The target is a bacterial MBL fold metallo-hydrolase.

Target sequence: MLTDAERGEAVLVDAPHFVKEEIEPELERKQCSLVGLLLTHGHYDHMGGAASIQKMEVPVWGHKDDRDLYEDPARMAPYAYPPGLELEAVHVDHWIDEGDSFELMGLNWKVRHTPGHCPGNVYFYVPQLESVFVGDTLFAGGIGRWDLPGGDGELLQQMIKQRIYSLDEGVKVFPGHGPQTTVGQEKATNPYVQG

Starting nanobody, numbered sequentially along the chain: AVQLQASGGGFVQPGGSLRLSCAASGFTFSDYSMGWFRQAPGKEREFVSAINWDGDKTYYADSVKGRFTISRDNSKNTVYLQMNSLRAEDTATYYCAAQEFGGIGHIRFDYWGQGTQVTVSS

The two are predicted to dock like this:
Amino acid sequence: MLTDAERGEAVLVDAPHFVKEEIEPELERKQCSLVGLLLTHGHYDHMGGAASIQKMEVPVWGHKDDRDLYEDPARMAPYAYPPGLELEAVHVDHWIDEGDSFELMGLNWKVRHTPGHCPGNVYFYVPQLESVFVGDTLFAGGIGRWDLPGGDGELLQQMIKQRIYSLDEGVKVFPGHGPQTTVGQEKATNPYVQG
Amino acid sequence: AVQLQASGGGFVQPGGSLRLSCAASGFTFSDYSMGWFRQAPGKEREFVSAINWDGDKTYYADSVKGRFTISRDNSKNTVYLQMNSLRAEDTATYYCAAQEFGGIGHIRFDYWGQGTQVTVSS
Repeated sequence: MLTDAERGEAVLVDAPHFVKEEIEPELERKQCSLVGLLLTHGHYDHMGGAASIQKMEVPVWGHKDDRDLYEDPARMAPYAYPPGLELEAVHVDHWIDEGDSFELMGLNWKVRHTPGHCPGNVYFYVPQLESVFVGDTLFAGGIGRWDLPGGDGELLQQMIKQRIYSLDEGVKVFPGHGPQTTVGQEKATNPYVQG
Repeated sequence: AVQLQASGGGFVQPGGSLRLSCAASGFTFSDYSMGWFRQAPGKEREFVSAINWDGDKTYYADSVKGRFTISRDNSKNTVYLQMNSLRAEDTATYYCAAQEFGGIGHIRFDYWGQGTQVTVSS
């Protein structure tokens, strides 16, 4: 979750299960209102709490190529559905696509479509923060899974090279899982995809 | 105990071909994606190719696309790497690996074989 205390605003990128309970104390402590939920892709571990966030009257952004996952998240149940968790559908208010940009929290959010892990993965690039939120495409020393339904390993490799590695080498990469890295670090040393 | 036994390496002239095999035991082979990696002396281990559990999806490093073909035979618990149009740069120890069962976000290979040597020289 990103916050701006002067504006009293916050933005959330992805919504795992129970994220509302996790972020509500911080929103209250910082006196911020959540002004947007940005979804990188429709896998249940990134959108499973999205309906709960949307009930707070927070608009939701996502890519249409994962519409079936957002509208029916139980489609992922055979692959990694934890027992006892409810998979609630979310309504996407703003369908985003390749090359879109918008303003939230006084920041410019630039979108690129980066399929390969799933059909609707996007990244959100924020030039003012020199940061990119990539979902499950590029990780520190790794790449996203390509072997689940809708995955394509060759496309994933192409998207990383063409759309992530084309960013300035100093840009911080925030993956969907694990520690942050940089574009330059992964271009030089990633064992799966090099620049 | 998980075991991955790679074989089929050897000496070959540039432009030649080899077929590597990796026999697996100690886990349910048909539930795992399999991969090949290679490491030349003094270099970092690099990814070569991967194939999903039922064989319908494959993935290749750019340096080997069009020259190498990964396949699997789940009835024999074996993954293969057909290497054609070999070059001196392909000289390395080749390792097969199995992807950890149950991971959802990223590729991670936790089970590794001992490797087989491939030497491409005139």

Every structure and every effect on binding that follows is a computed prediction, presumably a reasonable guess, but never a measurement.

## Variant 1: position 57

Our first change is Lys57→Leu, in the binder's CDR2, and the predicted hold on the target is looser. The lysine lies against the target's Trp146 and Asp147 and hydrogen-bonds to the backbone of its Gly151. Leucine cannot donate that bond, which may explain the loss, though this complex is too uncertain for us to read its contacts. The starting sequence remains our template, the best design so far, on which each new variant is built.

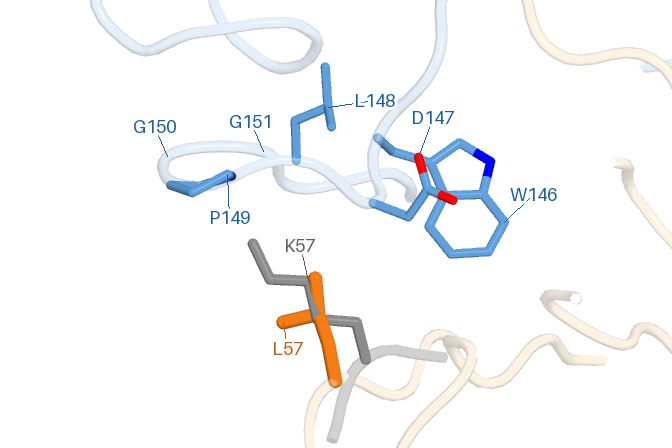
Lys57→Leu beside target residues Trp146 to Gly151, with the old side chain in gray, the new one in orange and the target in blue. Each close-up shows one of several predicted models, with close polar atoms joined by dashes; the text counts only contacts that most of the models share.

## Variant 2: position 105

Next to the template, the Gly105→Ile variant is predicted to bind worse. This CDR3 glycine makes a backbone-to-backbone hydrogen bond with the target's Arg145. With isoleucine, the binder cannot be placed reliably, so we can only infer that a greasy side chain branching close to the backbone suits the spot poorly. We keep glycine.

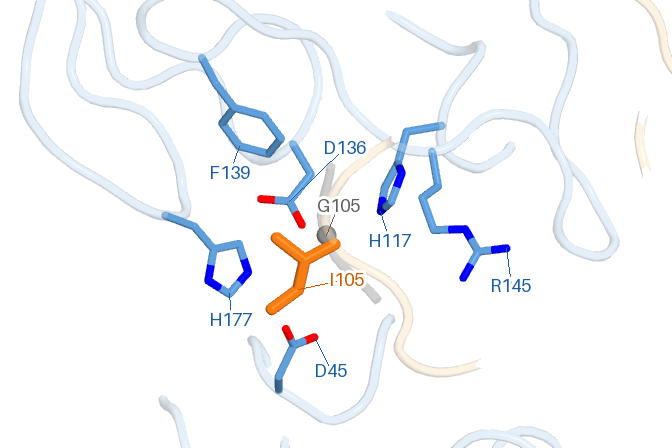
Gly105→Ile, with the target's Asp45, Phe139, Arg145 and His177.

## Variant 3: positions 101 and 103

The modeled complex suggests that Phe101→Leu with Gly103→Asp, both in CDR3, tightens binding. The phenylalanine has no consistent partner, whereas leucine grazes the target's Tyr79, Arg145 and Leu148. Binder position 103 keeps its backbone hydrogen bond to that arginine, while the binder's Lys65 loses a salt bridge to the target's Glu154. These contacts do not clearly explain the gain, and we cannot credit either change alone. Both enter the template.

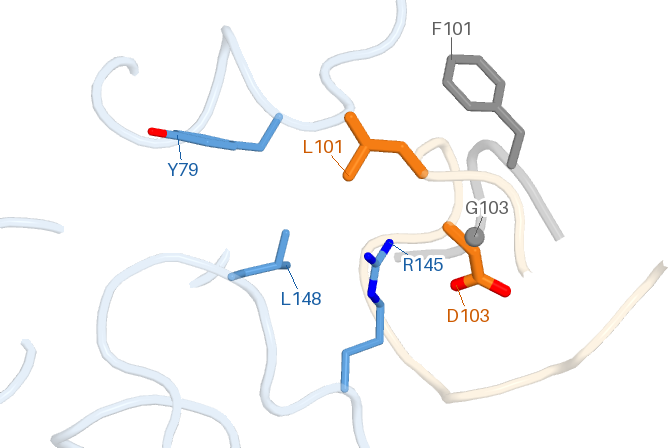
Phe101→Leu and Gly103→Asp, with the target's Tyr79, Arg145 and Leu148.

## Variant 4: positions 52 and 58

Carrying Asn52→Arg and Thr58→Val in CDR2, the binder is expected to bind worse than the template. The asparagine rests against the target's Asp147, and the threonine only brushes its Trp146. Arginine near aspartate sounds attractive, but it may be too long for this space. With two changes and no trustworthy structure, the cause stays open, and we keep neither.

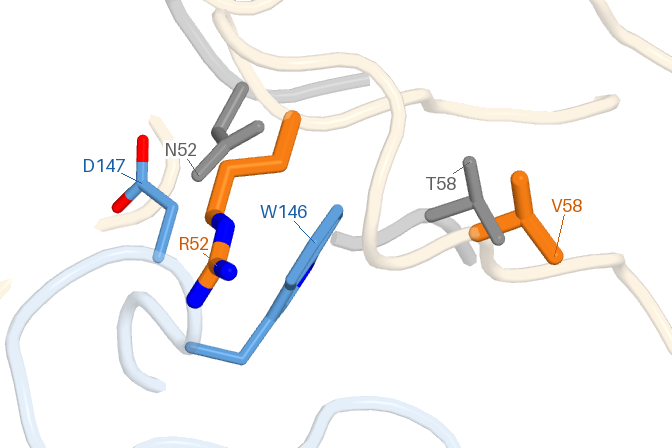
Asn52→Arg and Thr58→Val, with the target's Trp146 and Asp147.

## Variant 5: position 57

Now take the binder carrying Lys57→Ala, which falls far short of the template in predicted binding. In this template, the lysine lies along the target's Trp146 and Asp147 and hydrogen-bonds to the backbone of its Leu148 and Gly151. The variant gives no dependable arrangement to inspect. Alanine lacks both the long hydrocarbon stem and the charged tip, so it plausibly gives up packing and hydrogen bonds together. Lysine stays.

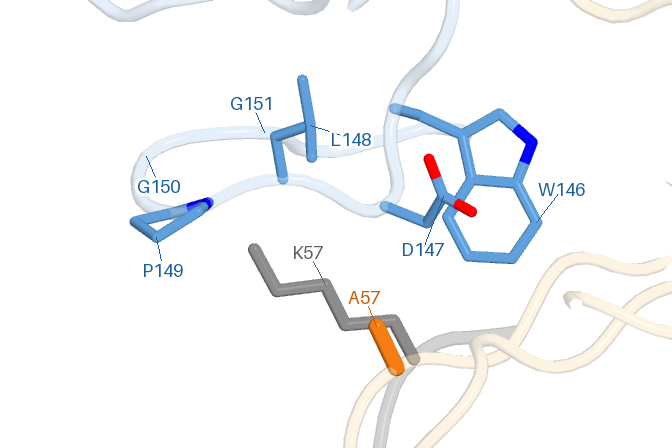
Lys57→Ala beside the target loop from Trp146 to Gly151.

## Variant 6: position 99

For Gln99→Asp, in CDR3, predicted affinity is greatly improved. Glutamine hardly reaches the target's Arg145, but aspartate forms a salt bridge with it. That pairing seems to outweigh repulsion from the target's nearby Asp147. Along the same binder loop, Leu101 now settles against the target's Tyr79, and Ile107 gains contact with the target's Asp147 while leaving its Tyr192. Asp99 joins the template.

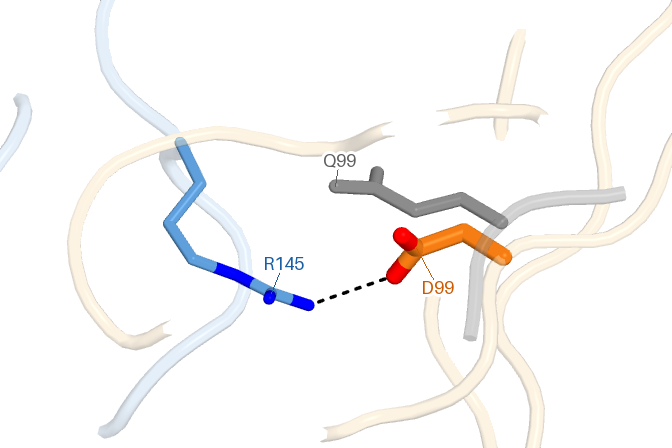
Gln99→Asp, with the target's Arg145.

## Variant 7: position 58

The change is Thr58→Tyr, in CDR2, and the modeled grip is looser. The ring, like threonine, only skims the target's Trp146, but contacts shift around it. The binder's Tyr59 trades the target's Ile143 and a hydrogen bond to its Tyr192 backbone for contact with its Glu154, and the binder's Lys65 loses a hydrogen bond to the target's Gln157. Binder framework residues Phe37 and Phe47 gain contacts with the target's Tyr192 and Pro191, respectively, apparently without making up the difference. We keep threonine.

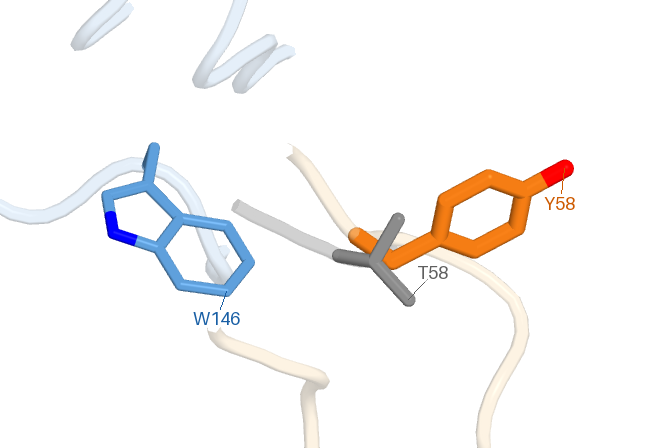
Thr58→Tyr, with the target's Trp146.

## Variant 8: position 104

Compared with the template, the Ile104→Gly variant is predicted to bind worse. This CDR3 isoleucine nestles among the target's His43, Tyr44, Asp45, Met76 and Leu148. Glycine leaves only glancing contact with the target's Asp45, Arg145 and His177, and the binder's Asp103 loses its backbone hydrogen bond to that arginine. The isoleucine probably both fills space and steadies the loop, and it stays.

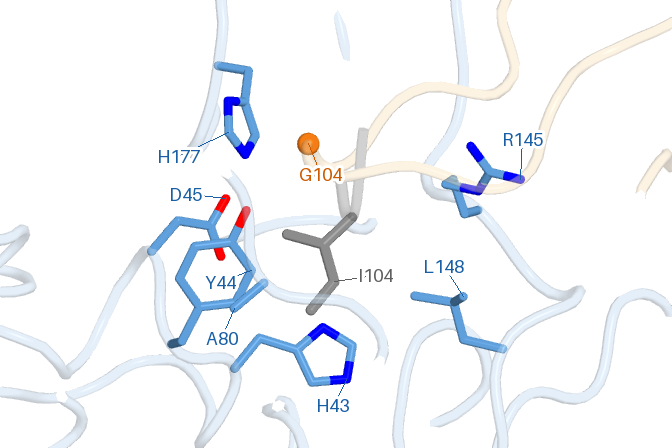
Ile104→Gly, with the target's His43, Tyr44, Asp45, Arg145, Leu148 and His177.

## Variant 9: positions 103 and 106

The modeled complex suggests that Asp103→Asn with His106→Ile, both in CDR3, loosens binding. Position 103 still bonds through its backbone to the target's Arg145, and position 106 still leans on the target's Phe139. The binder's Ile107, however, loses contact with the target's Asp147. Removing the negative charge or the histidine ring could matter, but we cannot separate them. The template stands.

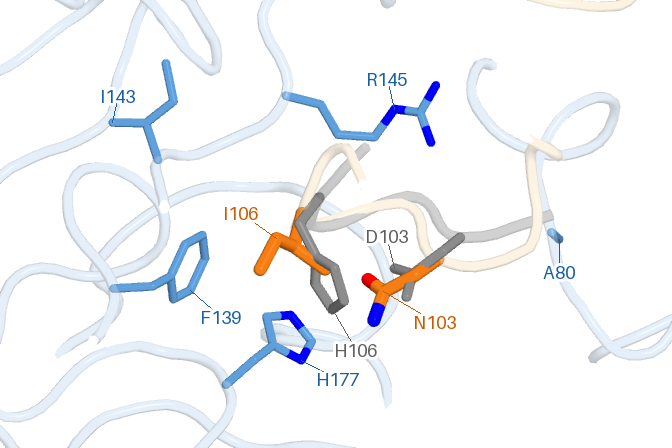
Asp103→Asn and His106→Ile, with the target's Phe139, Arg145 and His177.

## Variant 10: position 52

Carrying Asn52→Asp, the binder is expected to bind far worse than the template. Here the CDR2 asparagine sits against the target's Asp147 and hydrogen-bonds to its backbone, while aspartate scarcely meets the target's Trp146 and Asp147. The shape is nearly identical, so the likely problem is replacing a hydrogen-bond donor with a negative charge beside another negative charge. Farther away, the binder's Asp62, Ile104 and Ile107 also lose contacts, though its Lys57 gains a hydrogen bond. We keep asparagine.

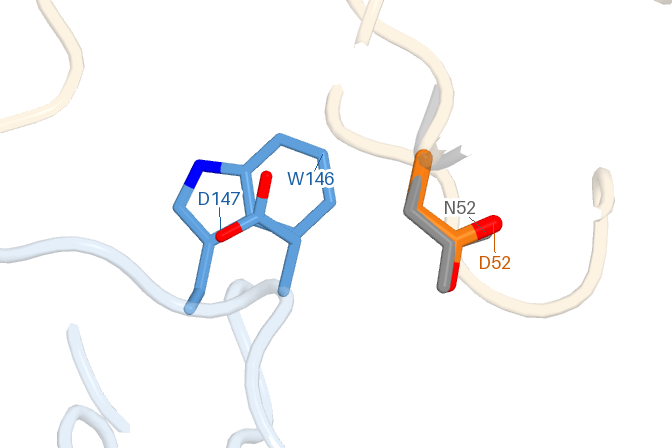
Asn52→Asp, with the target's Trp146 and Asp147.

## Variant 11: position 102

Here we have the binder carrying Gly102→Arg, which outperforms the template in predicted binding. Old and new residues alike only graze the target's Ala80 from this CDR3 position, so the contacts do not explain the gain. A longer-range attraction to the acidic target is possible, but that is conjecture. Arg102 goes into the template.

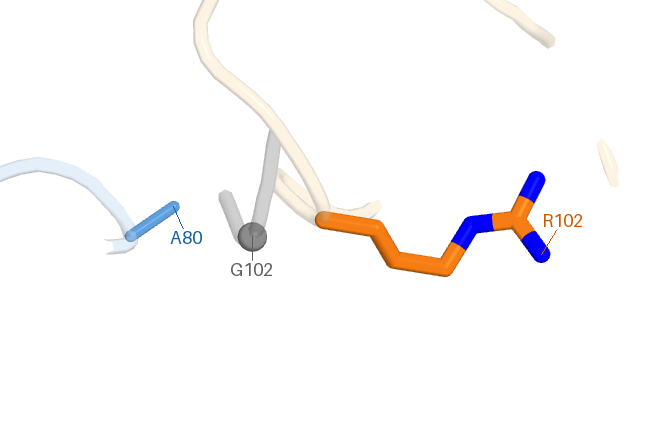
Gly102→Arg, with the target's Ala80.

## Variant 12: position 105

For Gly105→Glu, in CDR3, computed affinity is essentially unaltered. The backbone hydrogen bond to the target's Arg145 survives. Glutamate adds packing against the target's His177 but brings a negative charge close to its Asp45, and these effects may cancel. So this position can accept a side chain, even though isoleucine fares poorly. With no clear gain, we stay with glycine.

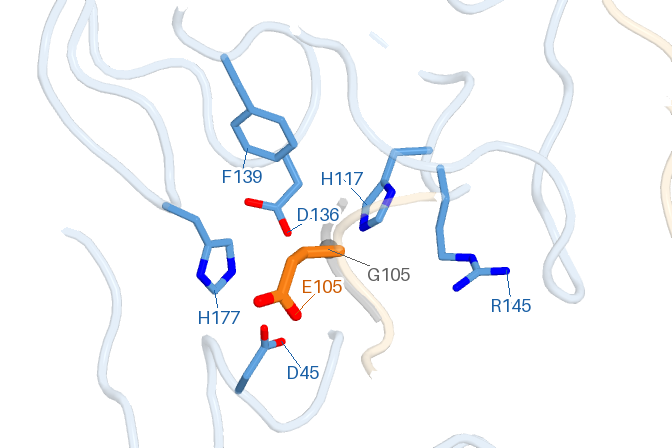
Gly105→Glu, with the target's Asp45, Arg145 and His177.

## Variant 13: positions 33 and 53

The changes are Ser33→Thr in CDR1 and Trp53→Lys in CDR2, and the predicted hold is tighter. Threonine preserves serine's hydrogen bond to the target's Asp147. The tryptophan lies against the target's Tyr79, Asp147 and Leu148, yet lysine finds no lasting partner. Meanwhile, that target leucine gains a backbone hydrogen bond from the binder's Lys57 and loses contact with the binder's Ile104. Perhaps shedding the bulky ring lets the loops sit better, but neither change is tested alone. We carry both forward.

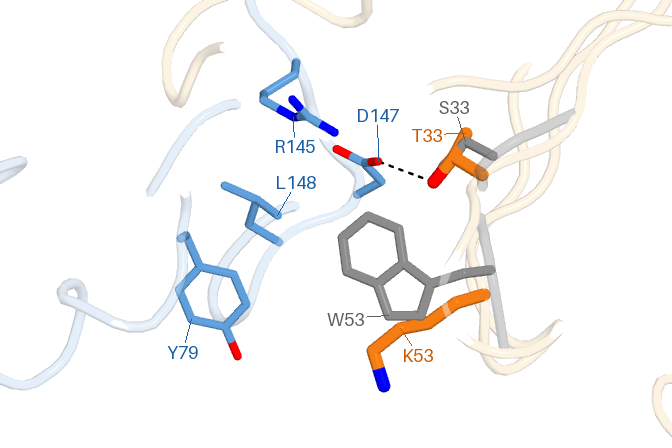
Ser33→Thr and Trp53→Lys, with the target's Tyr79, Arg145, Asp147 and Leu148.

## Variant 14: position 59

Next to the template, the Tyr59→Phe variant is predicted to bind about equally well. This CDR2 ring still covers the target's Ile143, Trp146, Gly153 and Gln157. Without the hydroxyl, it loses both packing against the target's Tyr192 and a hydrogen bond to that residue's backbone. The ring therefore seems to do most of the work. The template keeps tyrosine.

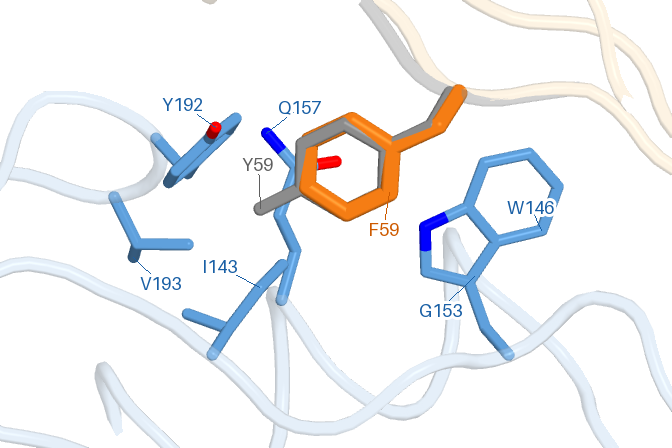
Tyr59→Phe, with the target's Ile143, Trp146, Gly153, Gln157 and Tyr192.

## Variant 15: positions 58 and 59

The modeled complex suggests that Thr58→Val with Tyr59→Thr, in CDR2, weakens binding. Position 58 remains at the fringe of the interface. Threonine at 59 still reaches the target's Trp146 and Gly153, but not its Ile143, Gln157 or Tyr192, and the binder's Lys57 and Asp62 lose hydrogen bonds to the target's Leu148 and Gln157, respectively. The missing ring is a plausible cause, though valine may contribute. We keep neither change.

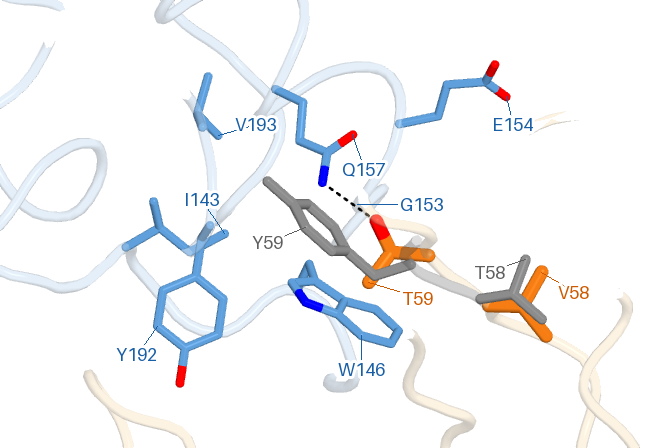
Thr58→Val and Tyr59→Thr, with the target's Ile143, Trp146, Gly153, Gln157 and Tyr192.

## Variant 16: positions 57 and 103

Carrying Lys57→Leu in CDR2 and Asp103→Ala in CDR3, the binder is expected to bind far worse than the template. Leucine retains the target's Trp146 but gives up its Asp147 and the bonds to its Leu148 and Gly151 backbone. Alanine keeps the backbone bond to the target's Arg145 and removes a like charge near its Asp45. The binder's His106 also leaves the target's His177, while the binder's Ile104 regains the target's Leu148. The result fits the earlier losses at position 57, though alanine may share the blame. Both changes are dropped.

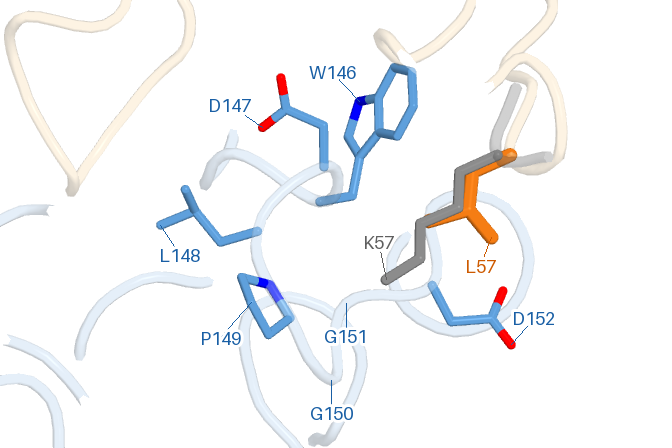
Lys57→Leu beside target residues Trp146 to Asp152.

## Variant 17: positions 52 and 57

Consider the binder carrying Asn52→Lys and Lys57→Val, which trails the template by a wide margin in predicted binding. The new lysine still rests on the target's Asp147, but valine holds only the target's Trp146, without the old hydrogen bonds. A positive charge elsewhere in CDR2 apparently does not substitute for one placed to reach the target's backbone, although either change could be costly. The template stands.

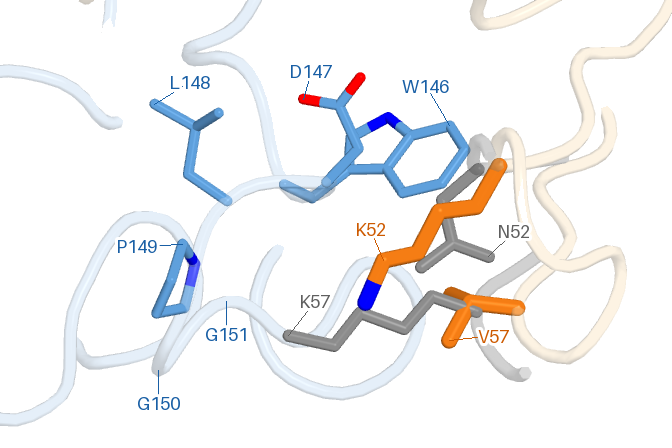
Asn52→Lys and Lys57→Val beside target residues Trp146 to Gly151.

## What the predictions favor

The best design in this series carries Ser33→Thr, Trp53→Lys, Gln99→Asp, Phe101→Leu, Gly102→Arg and Gly103→Asp. It is predicted to bind far better than the start, and its interface is modeled with confidence.

Its sequence is: AVQLQASGGGFVQPGGSLRLSCAASGFTFSDYTMGWFRQAPGKEREFVSAINKDGDKTYYADSVKGRFTISRDNSKNTVYLQMNSLRAEDTATYYCAADELRDIGHIRFDYWGQGTQVTVSS

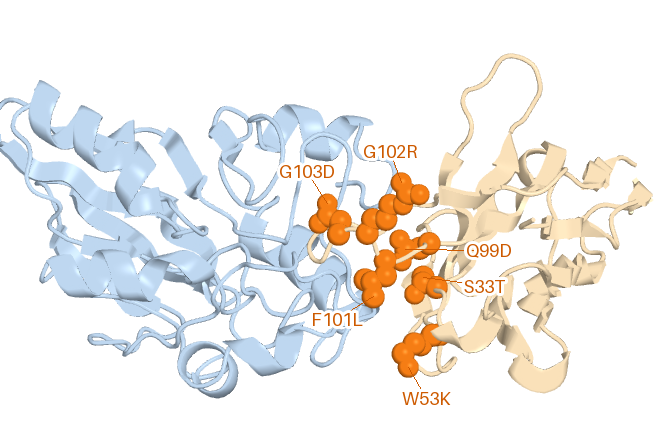
The whole final complex, with the target in pale blue, the binder in pale orange and the side chains that differ from the start as orange spheres.

So what does this target want? The predictions favor a binder that surrounds the target's Arg145, Trp146 and Asp147. On the binder, that means an aspartate at 99 to pair with the arginine, a small hydroxyl side chain at 33 and a neutral amide at 52 beside the target's aspartate, and a lysine at 57 whose stem lies on the tryptophan while its tip reaches the loop's backbone.

Around that center, they favor an aromatic ring at binder position 59, a substantial hydrophobic side chain at 104, and a residue at 105 that preserves the backbone hydrogen bond, as glycine and glutamate do. In the modeled framework, Phe47 meets the target's Tyr192, and Asp62 pairs with the target's Lys161. The binder's Arg102 is favored too, as are its Leu101 with Asp103 and its Thr33 with Lys53, for less certain reasons.

The predictions argue against shorter, nonpolar side chains at binder position 57 and a negative charge at 52. They also disfavor tyrosine at 58, glycine at 104 and isoleucine at 105, and, on the weaker evidence of paired changes, long basic residues at 52 or loss of the ring at 59.